The target is a MarR family transcriptional regulator from an unclassified *Paenibacillus*; the sequence used may be one domain of it.

Target sequence: MKTINEMRTGALLRSAYQEVAKIINQKMESVGYEDIRTTHTPVLQPLYFSDSGLTATELAERSGITKQSMGELVKYLERQGYIHREKSQKDLRAWLIVLTPKGIEMMNKLYGIVTELDEEFAKKFGEESFSDLRDKLLNFIPIVQTINKR
Starting binder, a 93-residue minibinder: SEAFARLMRDLDFFAGFIMYNFLRLSPELAQEALEFYFAVKRYAKEGDREAARRAREKYRRVRELLAREPRQERHVRFLDEAYEEFERAVRAS

The two are predicted to dock like this:
């Protein structure tokens, strides 16, 4: 069996994300959102930071998941009452997906939780060490994207 | 200072917003926004004139790229306000 020092970068990133996601999901459950997981953020995050609704196509493009997978996420979140669809005032052929008041309140709680979690990470890592980790991750993402474009 | 700490929190939020929404749609916007963030952060730590000059260069590029995107007027205003705070902090130092 190989040691953790022999894990390649992709496996380390997946493991780190999985552990963070577990904590976030557990904390969301503890405050009453048992039907929300971090896997729903491809729909929820763009809507939360946008001034207007977005089409399912725009959501899929921003998140990099397939239109089929996006459709399944949208259907689920709409059924749970976190999002709904509106006809675009500017283009009556387009359906815009928007957060409901329930969705906004849920996202407010989610961001409160992730903010508090980052504060705990900084406390346990040391503030400078955690800031350095964040900076390195931010720099790494565009580098990977550049390799993909070659 | 408290003003500078607020600026860095605002720019961390802005960089995160750009990464979440534009990494795939506009890789150049994402890269320029990160470079702006890091130039301001370096200036905050070191007072380096070169870091301030780079921050101004990157602000102009980020603004140009972001203004091309549909429905981003609020985020352009957010960027402009953060940049004004940066320049005020530079003048005070």
């Amino acid at each position: 069996m190989k040691t953790i020092n022999e894990m390649r970068t992709g496996a380390l990133l997946r493991s780190a994300y999985q552990e963070v996601a577990k904590i976030i999901n557990q904390k969301m459950e503890s405050v009453g959102y048992e039907d929300i997981r971090t896997t729903h953020t491809p729909v929820l995050q763009p809507l939360y930071f946008s001034d207007s609704g977005l089409t399912a196509t725009e959501l899929a493009e921003r998140s990099g998941i397939t239109k089929q997978s996006m459709g399944e996420l949208v259907k689920y979140l709409e059924r749970q009452g976190y999002i709904h669809r509106e006809k675009s005032q500017k283009d009556l052929r387009a359906w815009l997906i928007v957060l409901t008041p329930k969705g906004i309140e849920m996202m407010n709680k989610l961001y409160g939780i992730v903010t508090e979690l980052d504060e705990e990470f900084a406390k346990k890592f040391g503030e400078e060490s955690f800031s350095d980790l964040r900076d390195k991750l931010l720099n790494f993402i565009p580098i990977v994207q550049t390799i993909n474009k070659r | 200072s408290e003003a500078f700490a607020r600026l860095m929190r605002d720019l961390d939020f802005f960089a995160g917003f750009i990464m979440y929404n534009f990494l795939r749609l506009s890789p150049e916007l994402a890269q320029e926004a990160l470079e702006f963030y890091f130039a301001v952060k370096r200036y905050a730590k070191e007072g380096d004139r070169e870091a301030a000059r780079r921050a101004r260069e990157k602000y102009r590029r980020v603004r140009e790229l972001l203004a091309r995107e549909p429905r981003q007027e609020r985020h352009v205003r957010f960027l402009d306000e953060a940049y004004e705070e940066f320049e005020r902090a530079v003048r005070a130092s």

Nobody has made or tested any of these binders: the structures and the effects on binding are all computer predictions.

The first variant carried one substitution, R to L at position 74, in the binder's helix 4. Predicted binding was weaker than that of the template, meaning the best design so far, here the starting binder, which was therefore kept. In the template, R74 packed against the target's D51 and formed a salt bridge with it. Leucine has no charge to offer D51, which probably accounts for the loss, although no reliable pose was predicted for the variant.

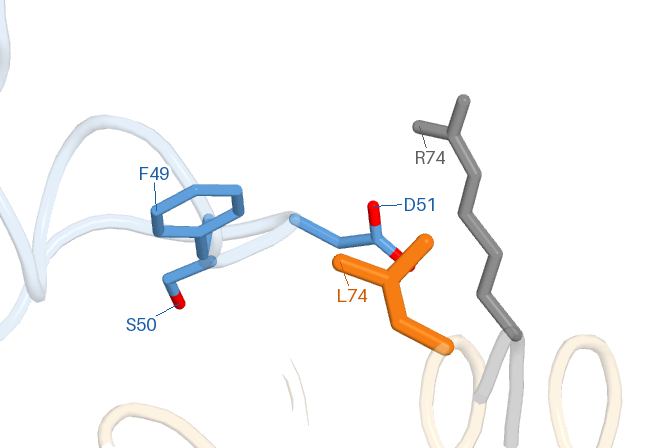
Close-up of R74L laid onto the earlier design's pose, with the old side chain in gray, the new one in orange and target residues F49, S50 and D51 in blue. Dashes in these pictures mark polar contacts in a single prediction; the discussion ignores those that don't recur across predictions.

The next variant combined four substitutions: Y to S at position 20, R to H at position 24 and L to R at position 25, all in helix 1, and F to K at position 38 in helix 2. Together they were predicted to be deleterious, and the template stayed. Y20 had packed on the target's Q45, R24 on S63 and G64, L25 on E61 and R62, and F38 on D135 and N139. Much of this contact came from large side chains, and shrinking Y20 or placing a positive charge near the target's R62 may have hurt. The variant gave no dependable pose, and the four effects cannot be separated.

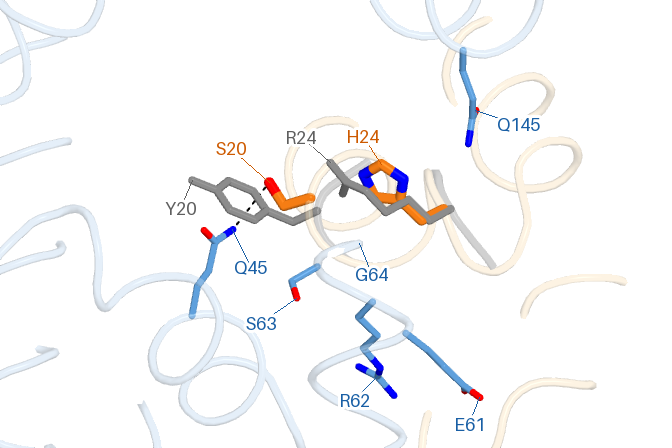
Close-up of Y20S and R24H, with target residues Q45, E61, R62, S63, G64 and Q145.

H to S at position 75, in helix 4, was predicted to be neutral, and the template was not replaced. The H75 side chain had hydrogen-bonded to the backbone of the target's F49, whereas S75 held no lasting contact with the target. Elsewhere, R24 gained a hydrogen bond to the backbone of R62, and F38 packed on L138. The lost hydrogen bond was apparently worth little, or these gains made up for it.

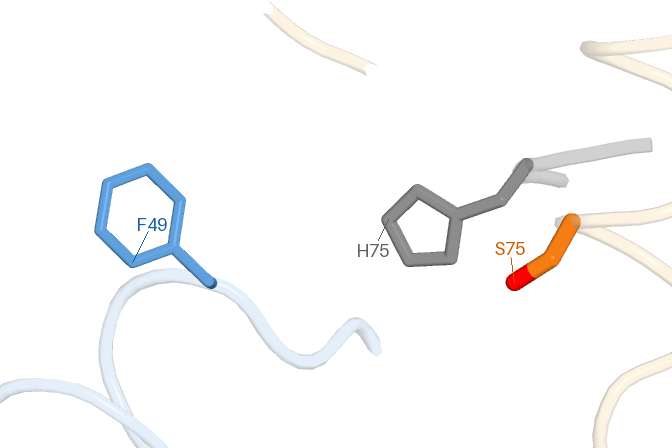
Close-up of H75S beside target residue F49.

With N to L at position 21, in helix 1, the modelled interaction got weaker, so the template was retained. N21 had packed on the target's R62 and hydrogen-bonded to it. Leucine cannot form that side-chain hydrogen bond, a likely reason for the predicted loss, though the new contacts could not be modelled with confidence.

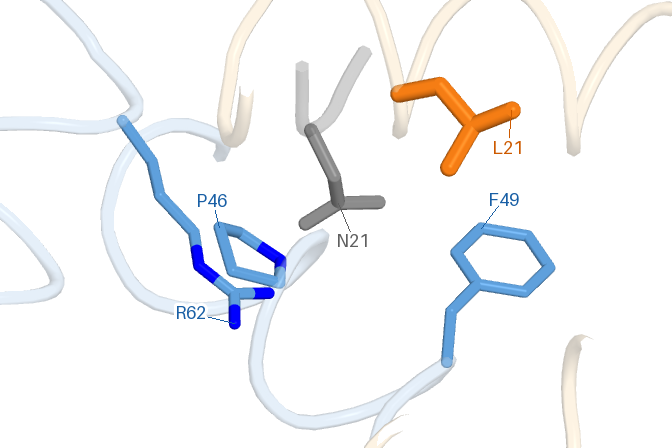
Close-up of N21L laid onto the earlier design's pose, with target residues P46, F49 and R62.

Another four-part variant changed L to S at position 23, R to W at position 24 and L to K at position 25 in helix 1, plus F to V at position 38 in helix 2. Predicted binding was reduced, and the template stood. L23 had packed on the target's I141 and Q145, and its backbone had hydrogen-bonded to Q145; R24 had lain against S63 and G64, L25 against E61 and R62, and F38 against D135 and N139. Serine at 23 and valine at 38 are smaller and probably cover less of the target, but no single substitution can be blamed, and the pose was too uncertain to read.

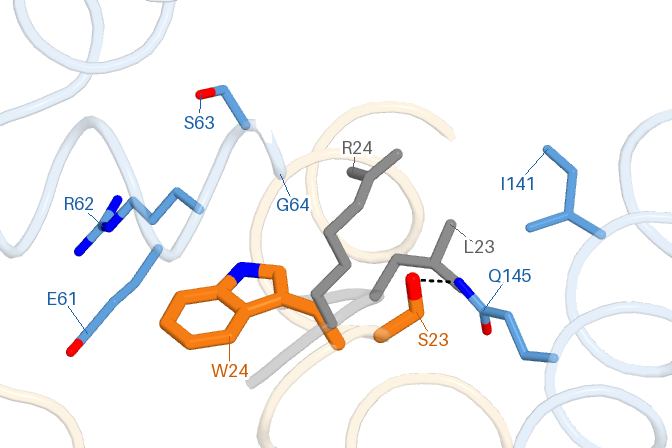
Close-up of L23S and R24W, with target residues E61, R62, S63, G64, I141 and Q145.

L to W at position 34, in helix 2, was predicted to be deleterious and was not carried forward. L34 had packed on the target's L138 and P142. Tryptophan is also largely nonpolar but much bulkier, so it may not have fitted the space; without a trustworthy pose, that remains a guess.

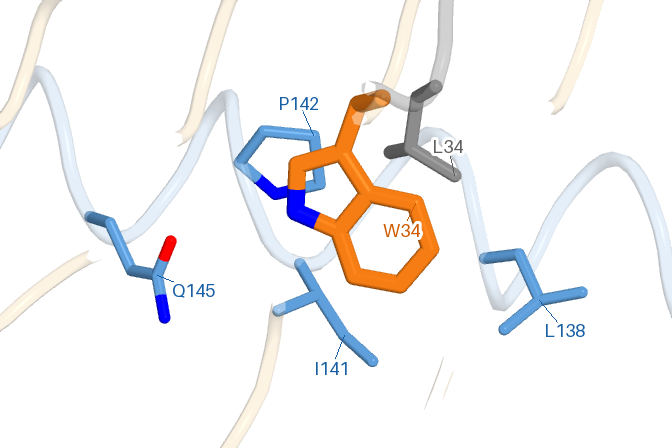
Close-up of L34W, with target residues L138, I141, P142 and Q145.

Position 21 was then changed from N to R. This variant too came with a predicted loss, and the template remained. In place of the neutral N21, which packed on and hydrogen-bonded to the target's R62, the binder now had a positive charge facing another one. Repulsion is a plausible cause, but the model settled on no clear pose.

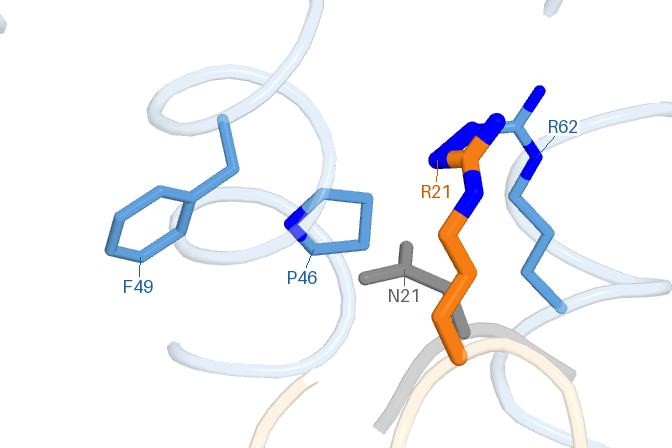
Close-up of N21R, with target residues P46, F49 and R62.

For R to E at position 24, predicted binding was essentially unchanged, and the template was kept. R24 had packed on the target's S63 and G64; E24 instead formed a salt bridge with R62, as its opposite charge allows. The binder also shifted. M19 gained packing on L138, Y20 on F49 and L23 on P142, while F17 lost F49 and N21 lost both its contacts with R62. Gains and losses seem to have roughly cancelled.

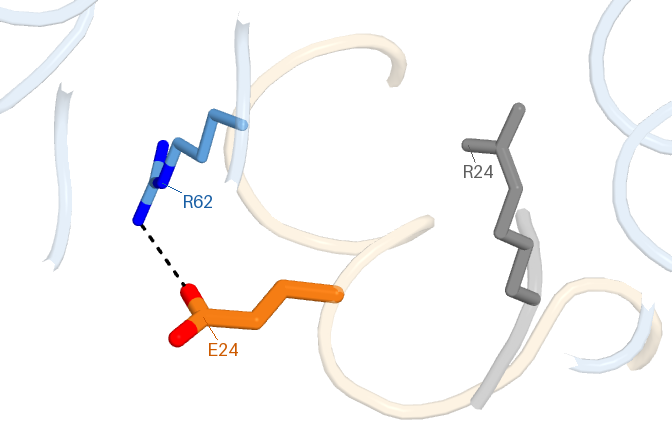
Close-up of R24E, with the old binder laid onto the new pose, near target residue R62.

R to M at position 71, in the loop before helix 4, was another neutral prediction, leaving the template in place. R71 had hydrogen-bonded to the target's S52 and formed a salt bridge with E58, but its charge also sat close to that of R62. M71 made no lasting contact. The pose moved: Y20 gained packing on P46 and F49 and a backbone hydrogen bond to R62, while F17 lost F49, N21 lost its packing on R62 and L23 lost I141. Losing the salt bridge may have been offset by the end of the repulsion and by the new Y20 contacts.

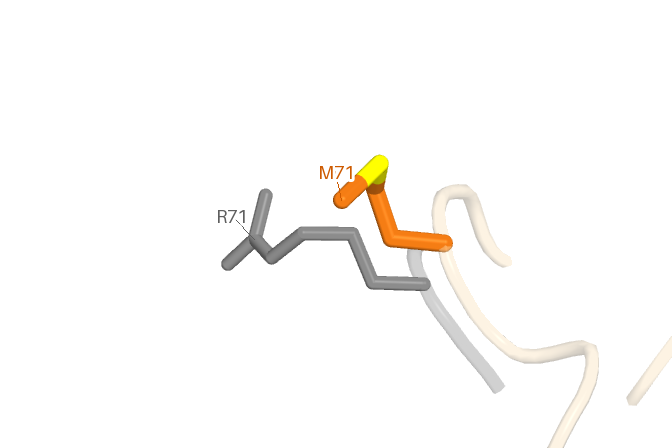
Close-up of R71M, with the old binder laid onto the new pose and no target residue near enough to be drawn.

Next came L to Y at position 34. The modelled interaction was about as strong as before, and the template did not change. Y34 still packed on the target's L138 but no longer on P142. Y20 gained F49, L25 lost its packing on E61 and R62, and R71 lost its hydrogen bond to S52. Tyrosine, smaller than tryptophan, seems to be tolerated here.

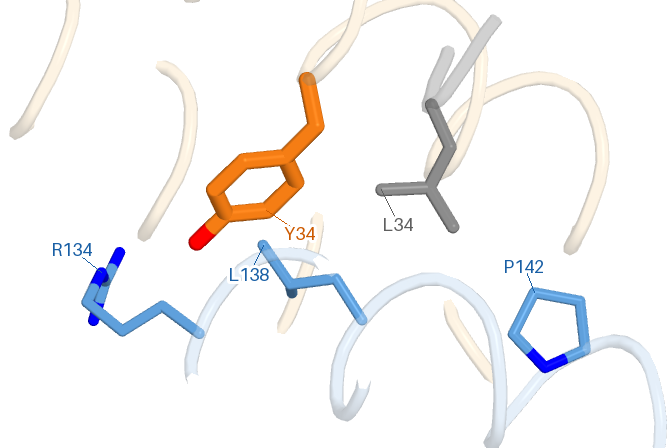
Close-up of L34Y, with target residues R134, L138 and P142.

The following variant joined R to I at position 24 in helix 1, P to S at position 27 and F to L at position 38 in helix 2, and R to Y at position 71 in the loop. It was predicted to bind less well, so the template held. R24 had packed on the target's S63 and G64, P27 on Q145 and F38 on D135 and N139, while R71 had bonded to S52 and E58. Replacing both arginines removed two positive charges, including the one paired with E58. That may have contributed, but R71M alone was neutral, the pose was unclear, and the blame cannot be divided.

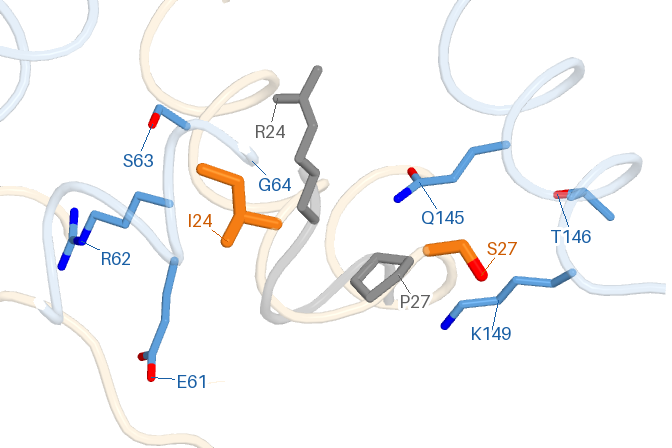
Close-up of R24I and P27S, with target residues E61, R62, S63, G64, Q145, T146 and K149.

D to F at position 12, in helix 1, brought a large predicted gain, and this variant became the template. D12 had formed a salt bridge with the target's R134. F12 gave that up and packed on both R134 and L138, probably because its larger side chain covers more of the surface. Y20 also gained a hydrogen bond to the backbone of T41 and packing on P46, and L23 gained P142, while M19 lost I141.

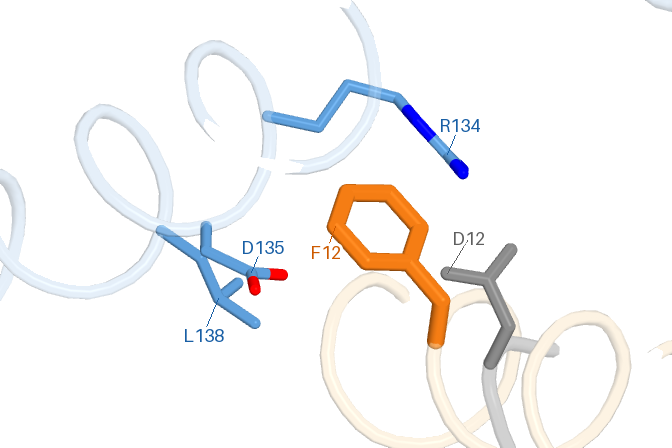
Close-up of D12F, with target residues R134, D135 and L138.

On this new template, N to R at position 21 was tried again. Predicted binding was far weaker, and the template was kept. N21 now hydrogen-bonded to both Q45 and R62 of the target and packed on R62. As before, the likely problem is a positive charge placed beside R62, though again no pose could be relied on.

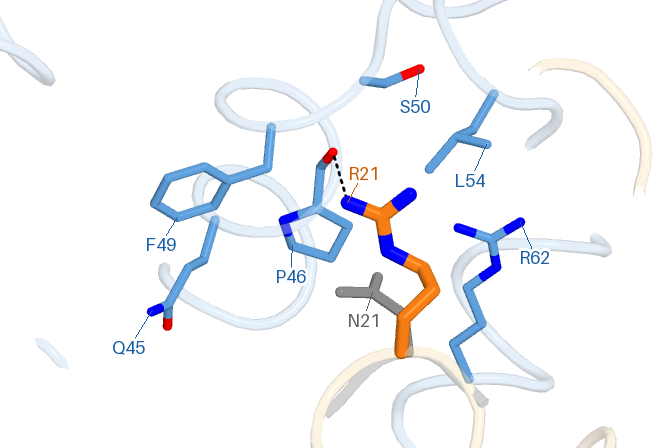
Close-up of N21R in the new template, with target residues Q45, P46, F49, S50, L54 and R62.

F to E at position 12 was predicted to be neutral, and F12 stayed in the template. E12 packed on the target's R134 and formed a salt bridge with it, but lost L138 and came close to the like-charged D135. Y37 lost its packing on D135 and L138, R74 lost a backbone hydrogen bond to D51, and M19 regained I141. The attraction to R134 may have paid for the lost nonpolar contact.

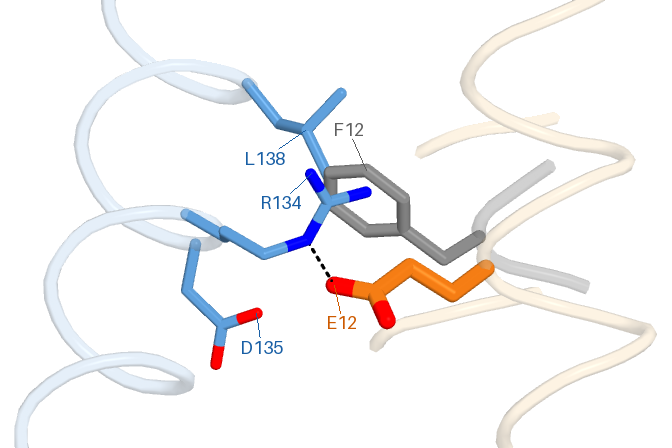
Close-up of F12E, with target residues R134, D135 and L138.

Position 75 was revisited with H to A. The predicted effect was beneficial, and the variant became the template. H75 had packed on the target's F49 and hydrogen-bonded to its backbone; A75 only grazed F49. R77 gained a salt bridge with D51, while Y20 lost its hydrogen bond to the backbone of T41 and R71 its bond to S52. The new salt bridge may have helped, but the contacts as a whole do not clearly explain the gain.

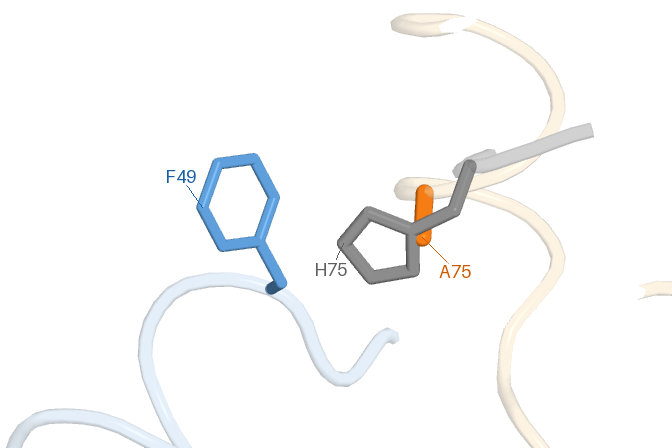
Close-up of H75A beside target residue F49.

L to M at position 25, in helix 1, gave a predicted loss and was dropped. L25 had packed on the target's E61, and M25 made only slight contact with it. N21 also lost its hydrogen bond to Q45. The thinner contact fits the weaker prediction, even though both side chains are nonpolar.

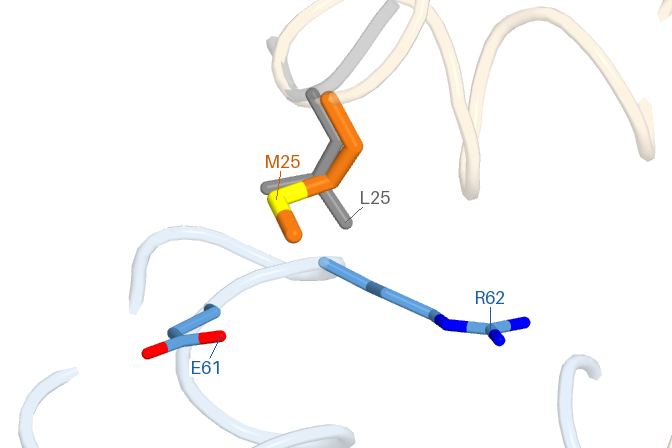
Close-up of L25M, with target residues E61 and R62.

A further variant combined Y to E at position 20 and L to V at position 25 in helix 1, Q to M at position 72 in the loop, and A to L at position 82 in helix 4. Predicted binding was stronger, and all four substitutions entered the template. Y20 had packed on the target's P42, Q45 and P46, whereas E20 touched T41, Q45 and R62 only lightly. V25 kept E61 and added R62. M72 packed on S50 and L54, where Q72 had made only slight contact, and position 82 had no lasting contact before or after. F17 gained Q45, R24 a hydrogen bond to the backbone of S63, and R71 a backbone hydrogen bond to S50. N21 lost R62, and R74 lost its hydrogen bond to the backbone of Y48. The added nonpolar contact of M72 may have helped, but the four effects were not separated.

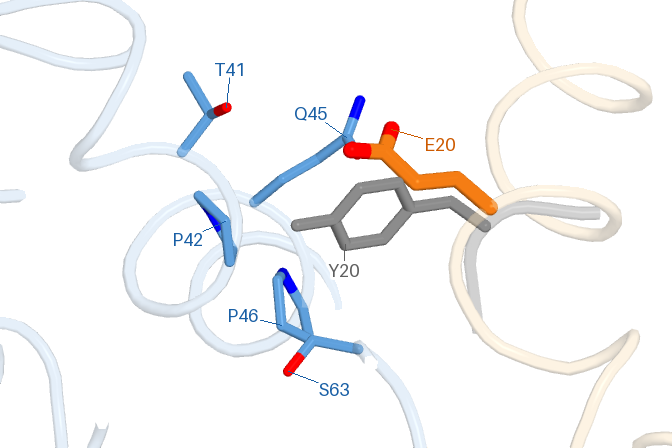
Close-up of Y20E, with target residues T41, P42, Q45, P46 and S63.

This last variant is the best design overall, with a large predicted gain over the starting binder and a confidently modelled interface. It carries D12F, Y20E, L25V, Q72M, H75A and A82L.

Final binder: SEAFARLMRDLFFFAGFIMENFLRVSPELAQEALEFYFAVKRYAKEGDREAARRAREKYRRVRELLAREPRMERAVRFLDELYEEFERAVRAS

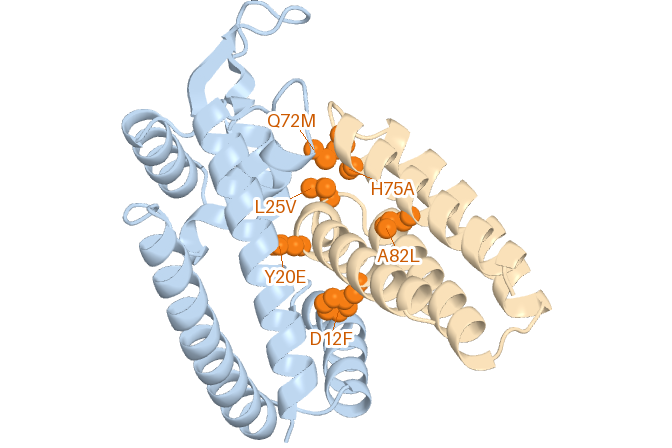
The whole final complex, with the target in pale blue, the binder in pale orange and the side chains that differ from the start as orange spheres.

The predictions favor a binder that covers the target's R134 and L138 from position 12. Phenylalanine was far better than aspartate there, and glutamate did about as well as phenylalanine, so reach seems to matter more than nonpolar character alone. Position 34, facing L138, accepts leucine or tyrosine but not tryptophan.

Near R62, position 21 favors a neutral, polar asparagine; leucine was worse, and arginine was worse in both templates. Position 25 wants a nonpolar side chain that stays against E61: leucine did better than methionine, and valine appeared in a winning combination. Lysine and arginine at 25 occurred only in losing combinations, so the case against them is weaker.

Around D51, a positive charge at position 74 is favored over leucine. Position 75 does not need histidine: serine was neutral, and alanine improved the prediction in a later template. Positions 24 and 71 are more forgiving, since R24E and R71M were each neutral.

In the final model, F13 and F17 pack on F49, M19 and L23 on I141 and P142, and F38 on D135 and N139, while K41 pairs with D135. Large nonpolar side chains and a positive charge suit these places, but none of these positions was changed alone. The shares of Y20E, L25V, Q72M and A82L in the final gain also remain unknown.